The target was an SsgA family sporulation and cell division regulator from Streptomyces, with the sequence: MALTTVERELVCQLVLEDGRSVAVPTRLVYRTDDPYAVRVAFHTDSDTPVEWCFARDLLIEGVFQPTGQGDVRIWPGKTPRTMGFVYLLLAVPGEHALLQVPALALSAWTERTLRVVPAGSESSPSGD

The starting design was a minibinder of 83 residues: MIEELKYAFENGTDNEFEEVYMEIFYGVFLELLSEVSKEKGRELSGKEIHRLRKKQAKKFNKVGDKLAELRKEYIEKGIIPKN

Predicted starting complex, target first:
């Protein structure tokens, strides 16, 4: 099986409790040999990037309406000030991270992954 | 959006052009979802959204592929610069 990787670099905003945000260089990665999952690497400018892996279906739905499973919640901004973002809430024991992800870039990248491996075709050996 | 697409068509890399085109898709599809939700008088289920997205993306990809072909032709003919 041929491995294809779909990548996109972008900048998320980590939302702090006091209302400030911090820019977080981020890389989105989709691999056709793991077709149900997406990978998001945060702090790509550091020695210790942090990677999250979760179902692609959460992005497919989450860029358009609230969805989530387990420790990942995703929903689009609904106000004029937030409509340019998709929110990504990542929960681990003892901490939470709320990120604003550029909606256009995330959605465009997600559609690129769907052109390579359509939803409903992830179990196909040809994947192409 | 149209001006960004024209700029990317004429001046962008292949990836930049595709990215701008798919950003237009997102905006158009959000409008479609709003219209369908309004007609139904309710929010759409995830299943409904996936079905509509698949159908709309198929239409958008057909047009996008034709535009990519035209852009490639324009580059080959020297009408716009290579990138």

The site on the target was largely helical. It offered hydrophobic surface at I60, V63, F64, A103, L104 and A108, and charged side chains at R8, E111, R112 and R115. Nothing was measured, and every structure and outcome described here was computed. Each trial altered the best design so far, called the parent, and every change refers to a binder residue.

Trial 1 combined E23R and F25Y in helix 2. Set against the starting design, this variant was a weaker predicted binder. It reversed a charge and added a hydroxyl to an aromatic ring, but neither design could be placed reliably on the target, so no contact explained the result.

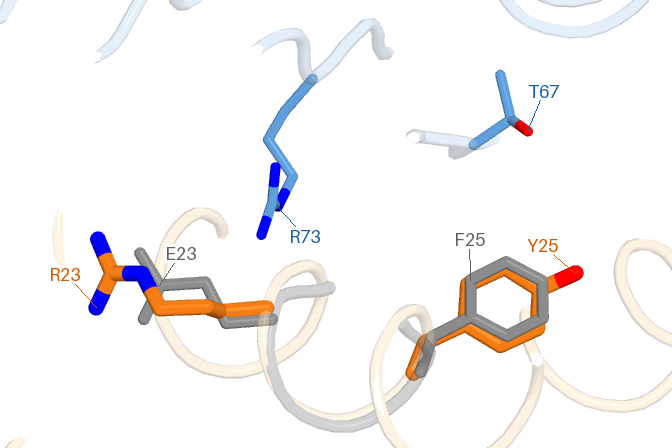
E23R and F25Y near target T67 and R73, with the old binder laid onto the new pose and with old side chains gray, new ones orange and target residues blue. The close-ups each come from a single predicted structure, whose polar contacts are dashed; the text counts only contacts that most of the models share.

Trial 2 made L44F in a loop and D65S in helix 3. In predicted binding, the pair left the design inferior to the parent. The binding mode was still uncertain, so the roles of the added ring and the lost charge could not be read.

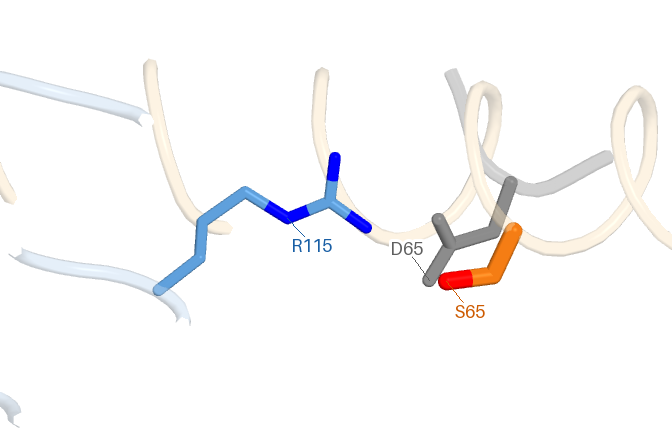
D65S shown with target R115.

Trial 3 introduced Y26T in helix 2 and R53Y in helix 3, which were expected to lower binding. One helix lost an aromatic ring and the other gained one in place of a positive charge, again without a dependable complex to interpret.

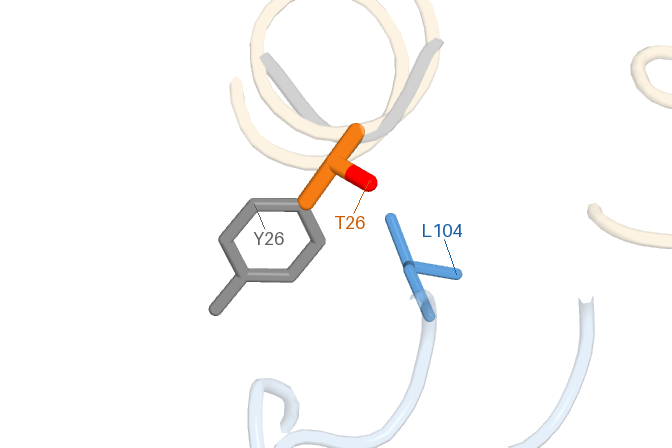
Y26T and target L104, with the old binder superimposed on the new pose.

Trial 4 paired E23L with L33I in helix 2, and the modelled interaction was undermined. Making this helix more hydrophobic in this way did not settle the binder into a clear position, and the starting design remained the parent.

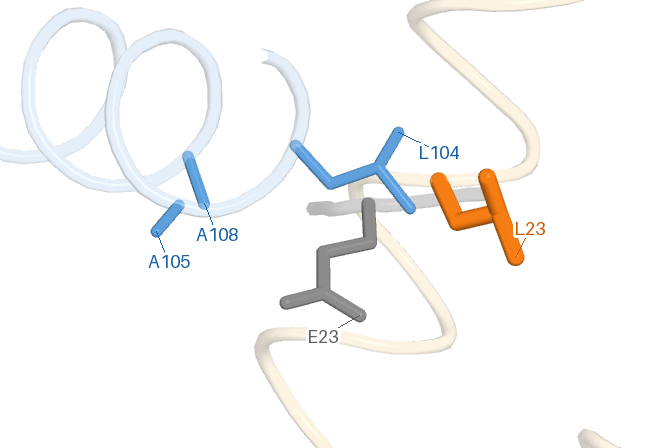
E23L shown with target L104, A105 and A108.

Trial 5 brought in M22L in helix 2 and D65E in helix 3. Relative to the parent, predicted binding improved greatly. The binder now took a well-defined position, with L22 resting against target A108, R112 and R115, while its E65 made no consistent contact. Leucine favors helices and plausibly suited a surface made of an alanine and the aliphatic stems of arginines, although the changes were not tested apart. Both were carried forward.

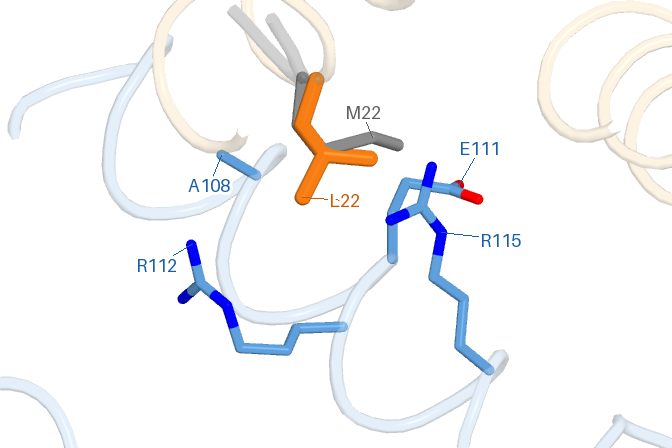
M22L among target A108, E111, R112 and R115.

Trial 6 tested F25Y with R53L, giving a much weaker predicted binder than the new parent. Binder F25 had leaned on target E111, while binder R53 had formed a salt bridge with that glutamate and touched target L114. The variant had no reliable placement. Leucine cannot replace an ion pair, and the tyrosine hydroxyl may have been hard to accommodate, so either could have contributed.

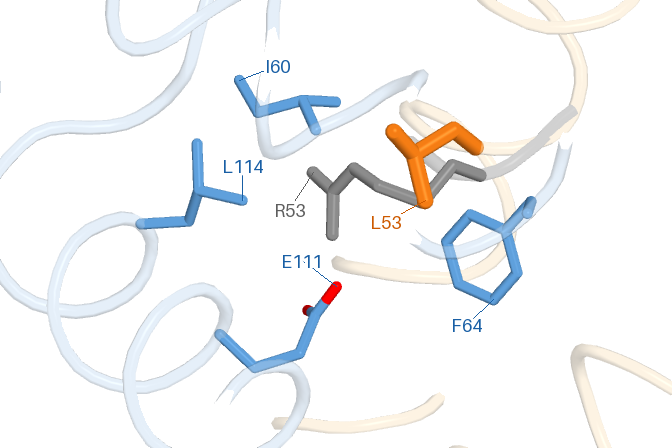
R53L with target I60, F64, E111 and L114, the variant overlaid on the parent's pose.

Trial 7 combined E19K and F25Y, which made the design far inferior to the parent in computed binding. Binder E19 had paired with target R8, and binder F25 had lain against target E111. Afterward, the complex was poorly defined. A lysine facing an arginine would be expected to repel it, but the accompanying tyrosine prevented a clean test of that explanation.

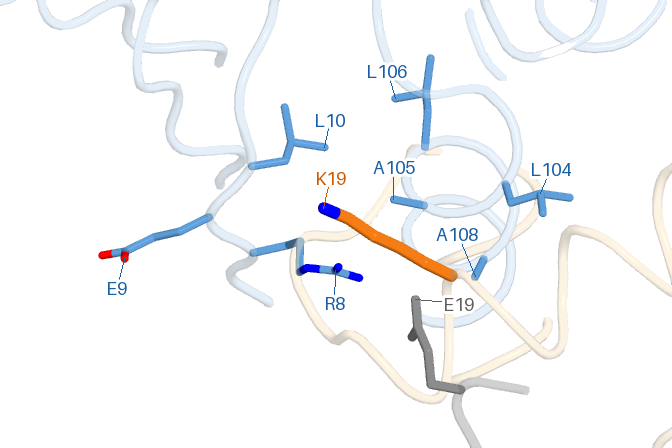
E19K with target R8, E9, L10, L104, A105, L106 and A108, the variant overlaid on the parent's pose.

Trial 8 introduced Y21F and I49Q, which were predicted to lower binding sharply. On the binder, Y21 in helix 2 had only grazed target R115, whereas I49 in helix 3 had sat against target Q65. Removing a hydroxyl from the first and making the second polar left no trustworthy pose. Weaker hydrophobic packing at position 49 was one possible cause.

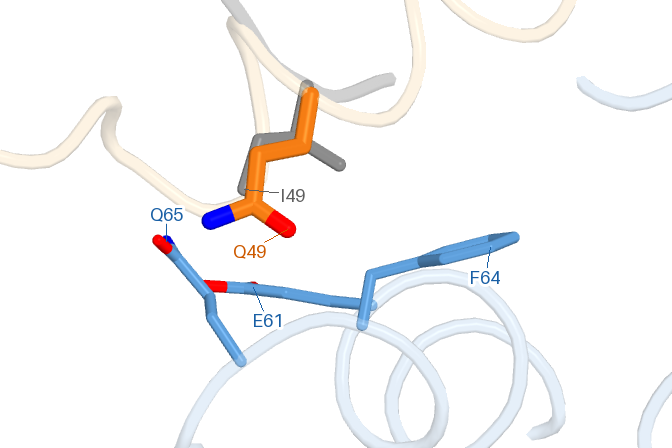
I49Q with target E61, F64 and Q65, the variant overlaid on the parent's pose.

Trial 9 made F25S and Y26N, and the modelled interaction was severely undermined. Binder Y26 had nestled among target V63, F64, A103, L104 and S107 and hydrogen bonded to the backbone of V63, while binder F25 had met target E111. With both rings gone, the binder lost its defined position. Small polar side chains probably could not cover the same surface, and asparagine lacks the reach of tyrosine even though it can form hydrogen bonds.

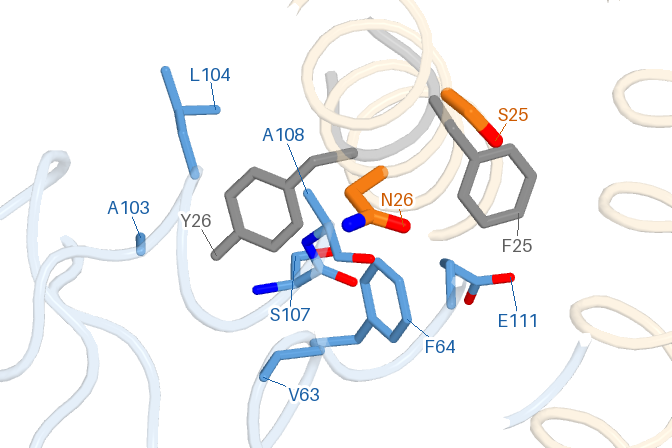
Y26N and F25S with target V63, F64, A103, L104, S107, A108 and E111, the variant overlaid on the parent's pose.

Trial 10 paired F29I in helix 2 with A68L in helix 3, and predicted binding improved on the parent's. Binder position 29 touched target F64 before and after, and position 68 had no consistent partner in either form. Elsewhere, binder I49 and R53 gained contact with target F64. The smaller isoleucine may have let neighbors close around that ring, or the leucine may have acted through the binder's own fold. This variant became the parent.

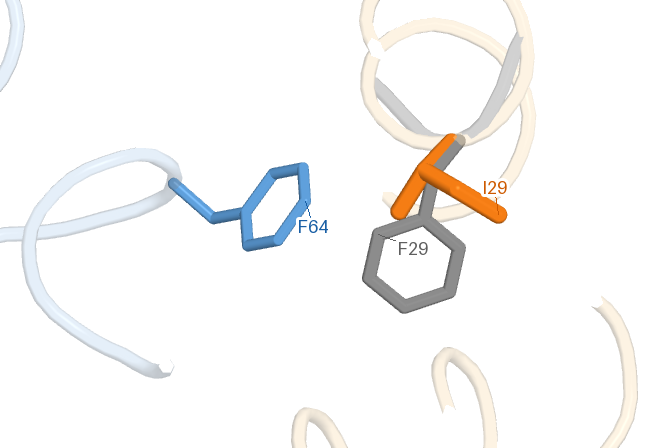
F29I beside target F64.

Trial 11 tested L22D with I49V, a variant predicted to be a weaker binder than the parent. Binder L22 had been in contact with target A108, E111, R112 and R115. Aspartate kept the A108 contact and formed a salt bridge with R115, but binder E18 lost its own bridge to that arginine. Binder V49 still reached target F64 and Q65, as isoleucine had. The new ion pair may simply have displaced an existing one at the cost of nonpolar packing, though a penalty from the shorter valine could not be excluded.

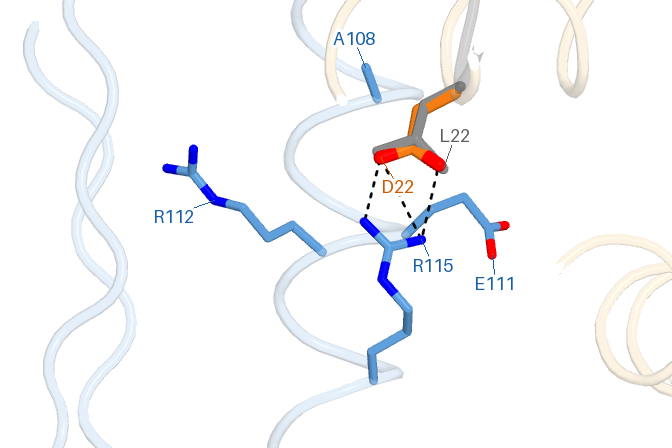
L22D among target A108, E111, R112 and R115.

Trial 12 made G64L and E65D in helix 3, leaving the design superior to the parent in predicted binding. Neither binder position had engaged the target steadily before. Now L64 lay against target R115, and D65, the starting residue restored, formed a salt bridge with it. Binder E18 also gained packing and a salt bridge with target R112, and binder E19 gained packing with target R8, while binder H50 lost its packing against target D57. The pair plausibly served both parts of an arginine, with leucine for the stem and aspartate for the charged tip. Both changes were kept.

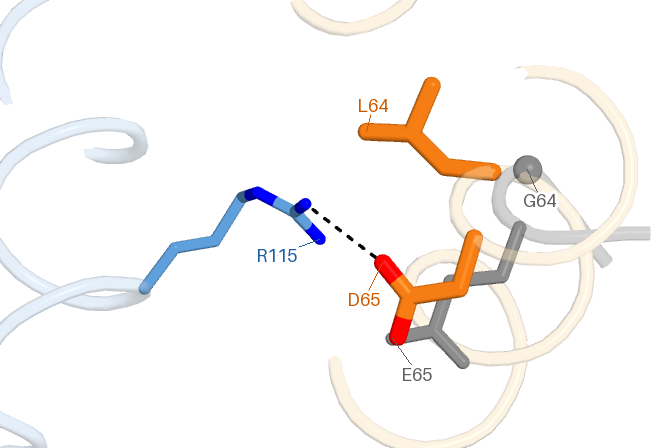
G64L and E65D beside target R115.

Trial 13 introduced I29L and L64Y, which were expected to lower binding greatly. Each position kept its partner, with binder L29 on target F64 and binder Y64 on target R115. The differences lay elsewhere: binder L22 lost contact with target E111 and R115, while binder H50 and R53 picked up target D57 and L114, respectively. The bulkier tyrosine or the differently branched leucine may have shifted the binder, so that keeping the same partners did not preserve the fit.

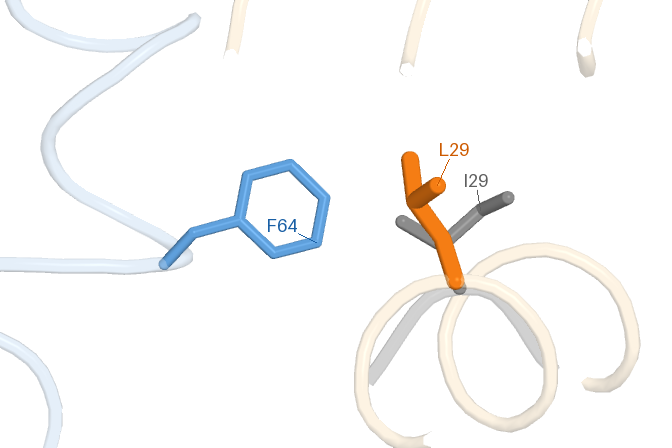
I29L beside target F64.

Trial 14 combined I29A with H50Q, and the predicted strength of the interaction was essentially undisturbed. Binder A29 still touched target F64. Binder H50 had only brushed target I60, whereas glutamine hydrogen bonded to its backbone, and the backbone of binder G46 gained a hydrogen bond to target Q65. These polar gains may have offset the smaller surface of alanine, or both changes may have mattered little. The parent was retained.

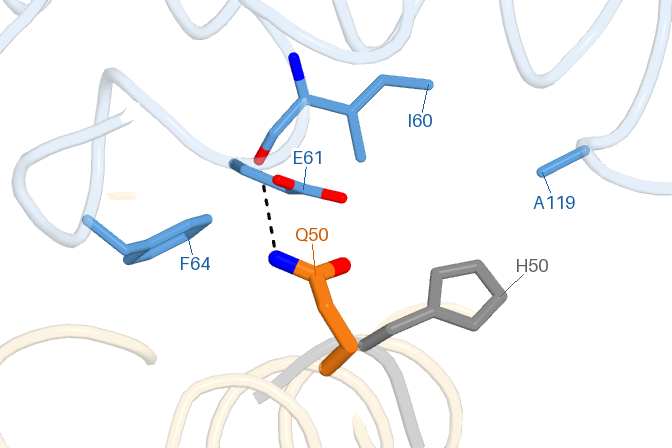
H50Q with target I60, E61, F64 and A119.

Trial 15 brought in L30E and L68F. Relative to the parent, computed binding deteriorated steeply. Binder L30 had rested on target F64, and binder L68 had just reached target R115. The variant could not be positioned with confidence. A carboxylate is a poor partner for a hydrophobic ring, which offered one explanation, although the larger residue at position 68 could also have interfered.

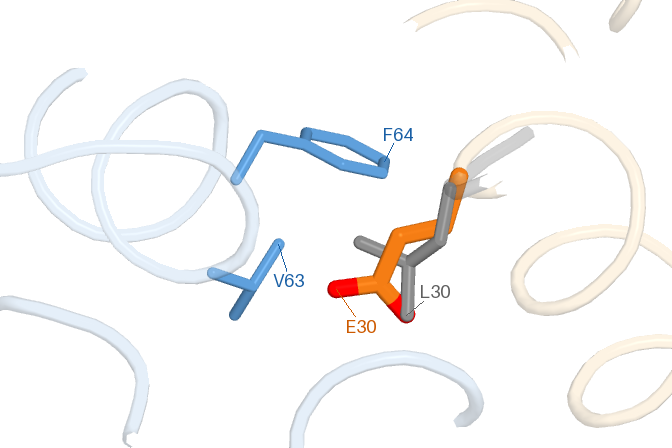
L30E with target V63 and F64, the variant overlaid on the parent's pose.

Trial 16 tested F25K with H50W, giving a far weaker predicted binder than the parent. Binder K25 formed a salt bridge with target E111 where the ring had packed, and binder W50 made no consistent contact where histidine had skimmed target I60. Binder N15 gained contact with target R112, but target R115 lost its packing with binder L22 and both packing and a hydrogen bond with binder N61. As in trial 11, a new ion pair apparently did not compensate for losses around it.

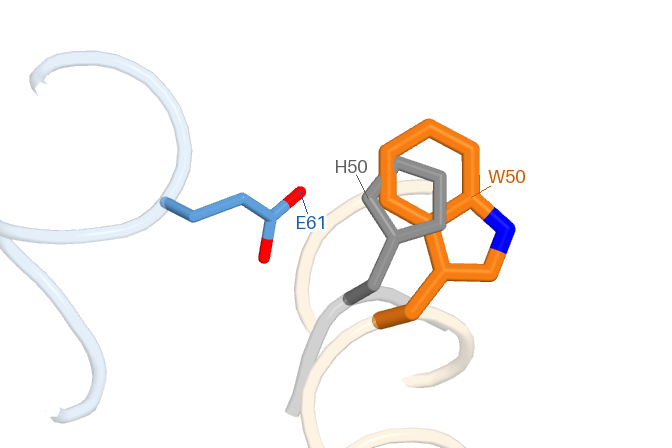
H50W and target E61, with the old binder superimposed on the new pose.

The best design overall was that of trial 12, predicted to bind far better than the start. It carried M22L, F29I, G64L and A68L, with position 65 back at aspartate.

Its sequence was: MIEELKYAFENGTDNEFEEVYLEIFYGVILELLSEVSKEKGRELSGKEIHRLRKKQAKKFNKVLDKLLELRKEYIEKGIIPKN

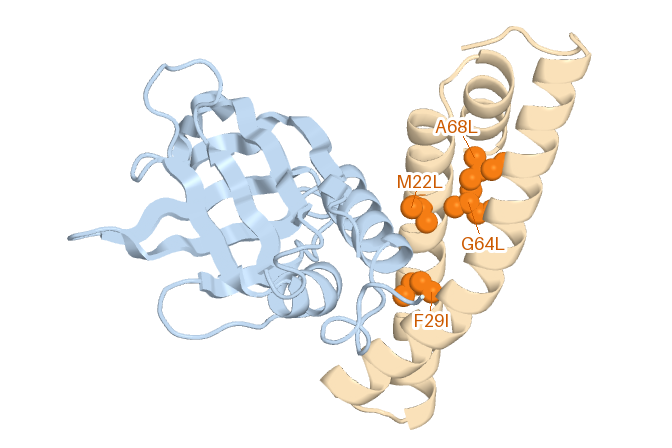
The whole final complex, with the target pale blue, the binder pale orange and side chains that differ from the start as orange spheres.

Taken together, the predictions favored a binder that covered the hydrophobic surface around target F64 and engaged the target's arginines through both packing and charge. Binder I29, L30, L33 and I49 supplied aliphatic side chains around that ring, while Y26 added broad aromatic contact and a hydrogen bond to the backbone of target V63. Leucines at binder positions 22 and 64 lay against target R115, and binder N61 hydrogen bonded to it. Acidic residues at binder positions 18, 19 and 65 complemented the target's R8, R112 and R115 as a group, while binder F25 and R53 met target E111 with a ring and a positive charge.

The predictions disfavored variants that put a charge at binder positions 22, 25 or 30, shrank Y26, made position 49 polar, reversed the charge of E19 or removed that of R53. Every variant with tyrosine at position 25 also fell behind, as did the combination of I29L and L64Y. Because changes always came in pairs, these preferences for single positions remained inferences. The broadest pattern was that added salt bridges accompanied better predicted binding when they came with extra nonpolar packing, and worse when they replaced it.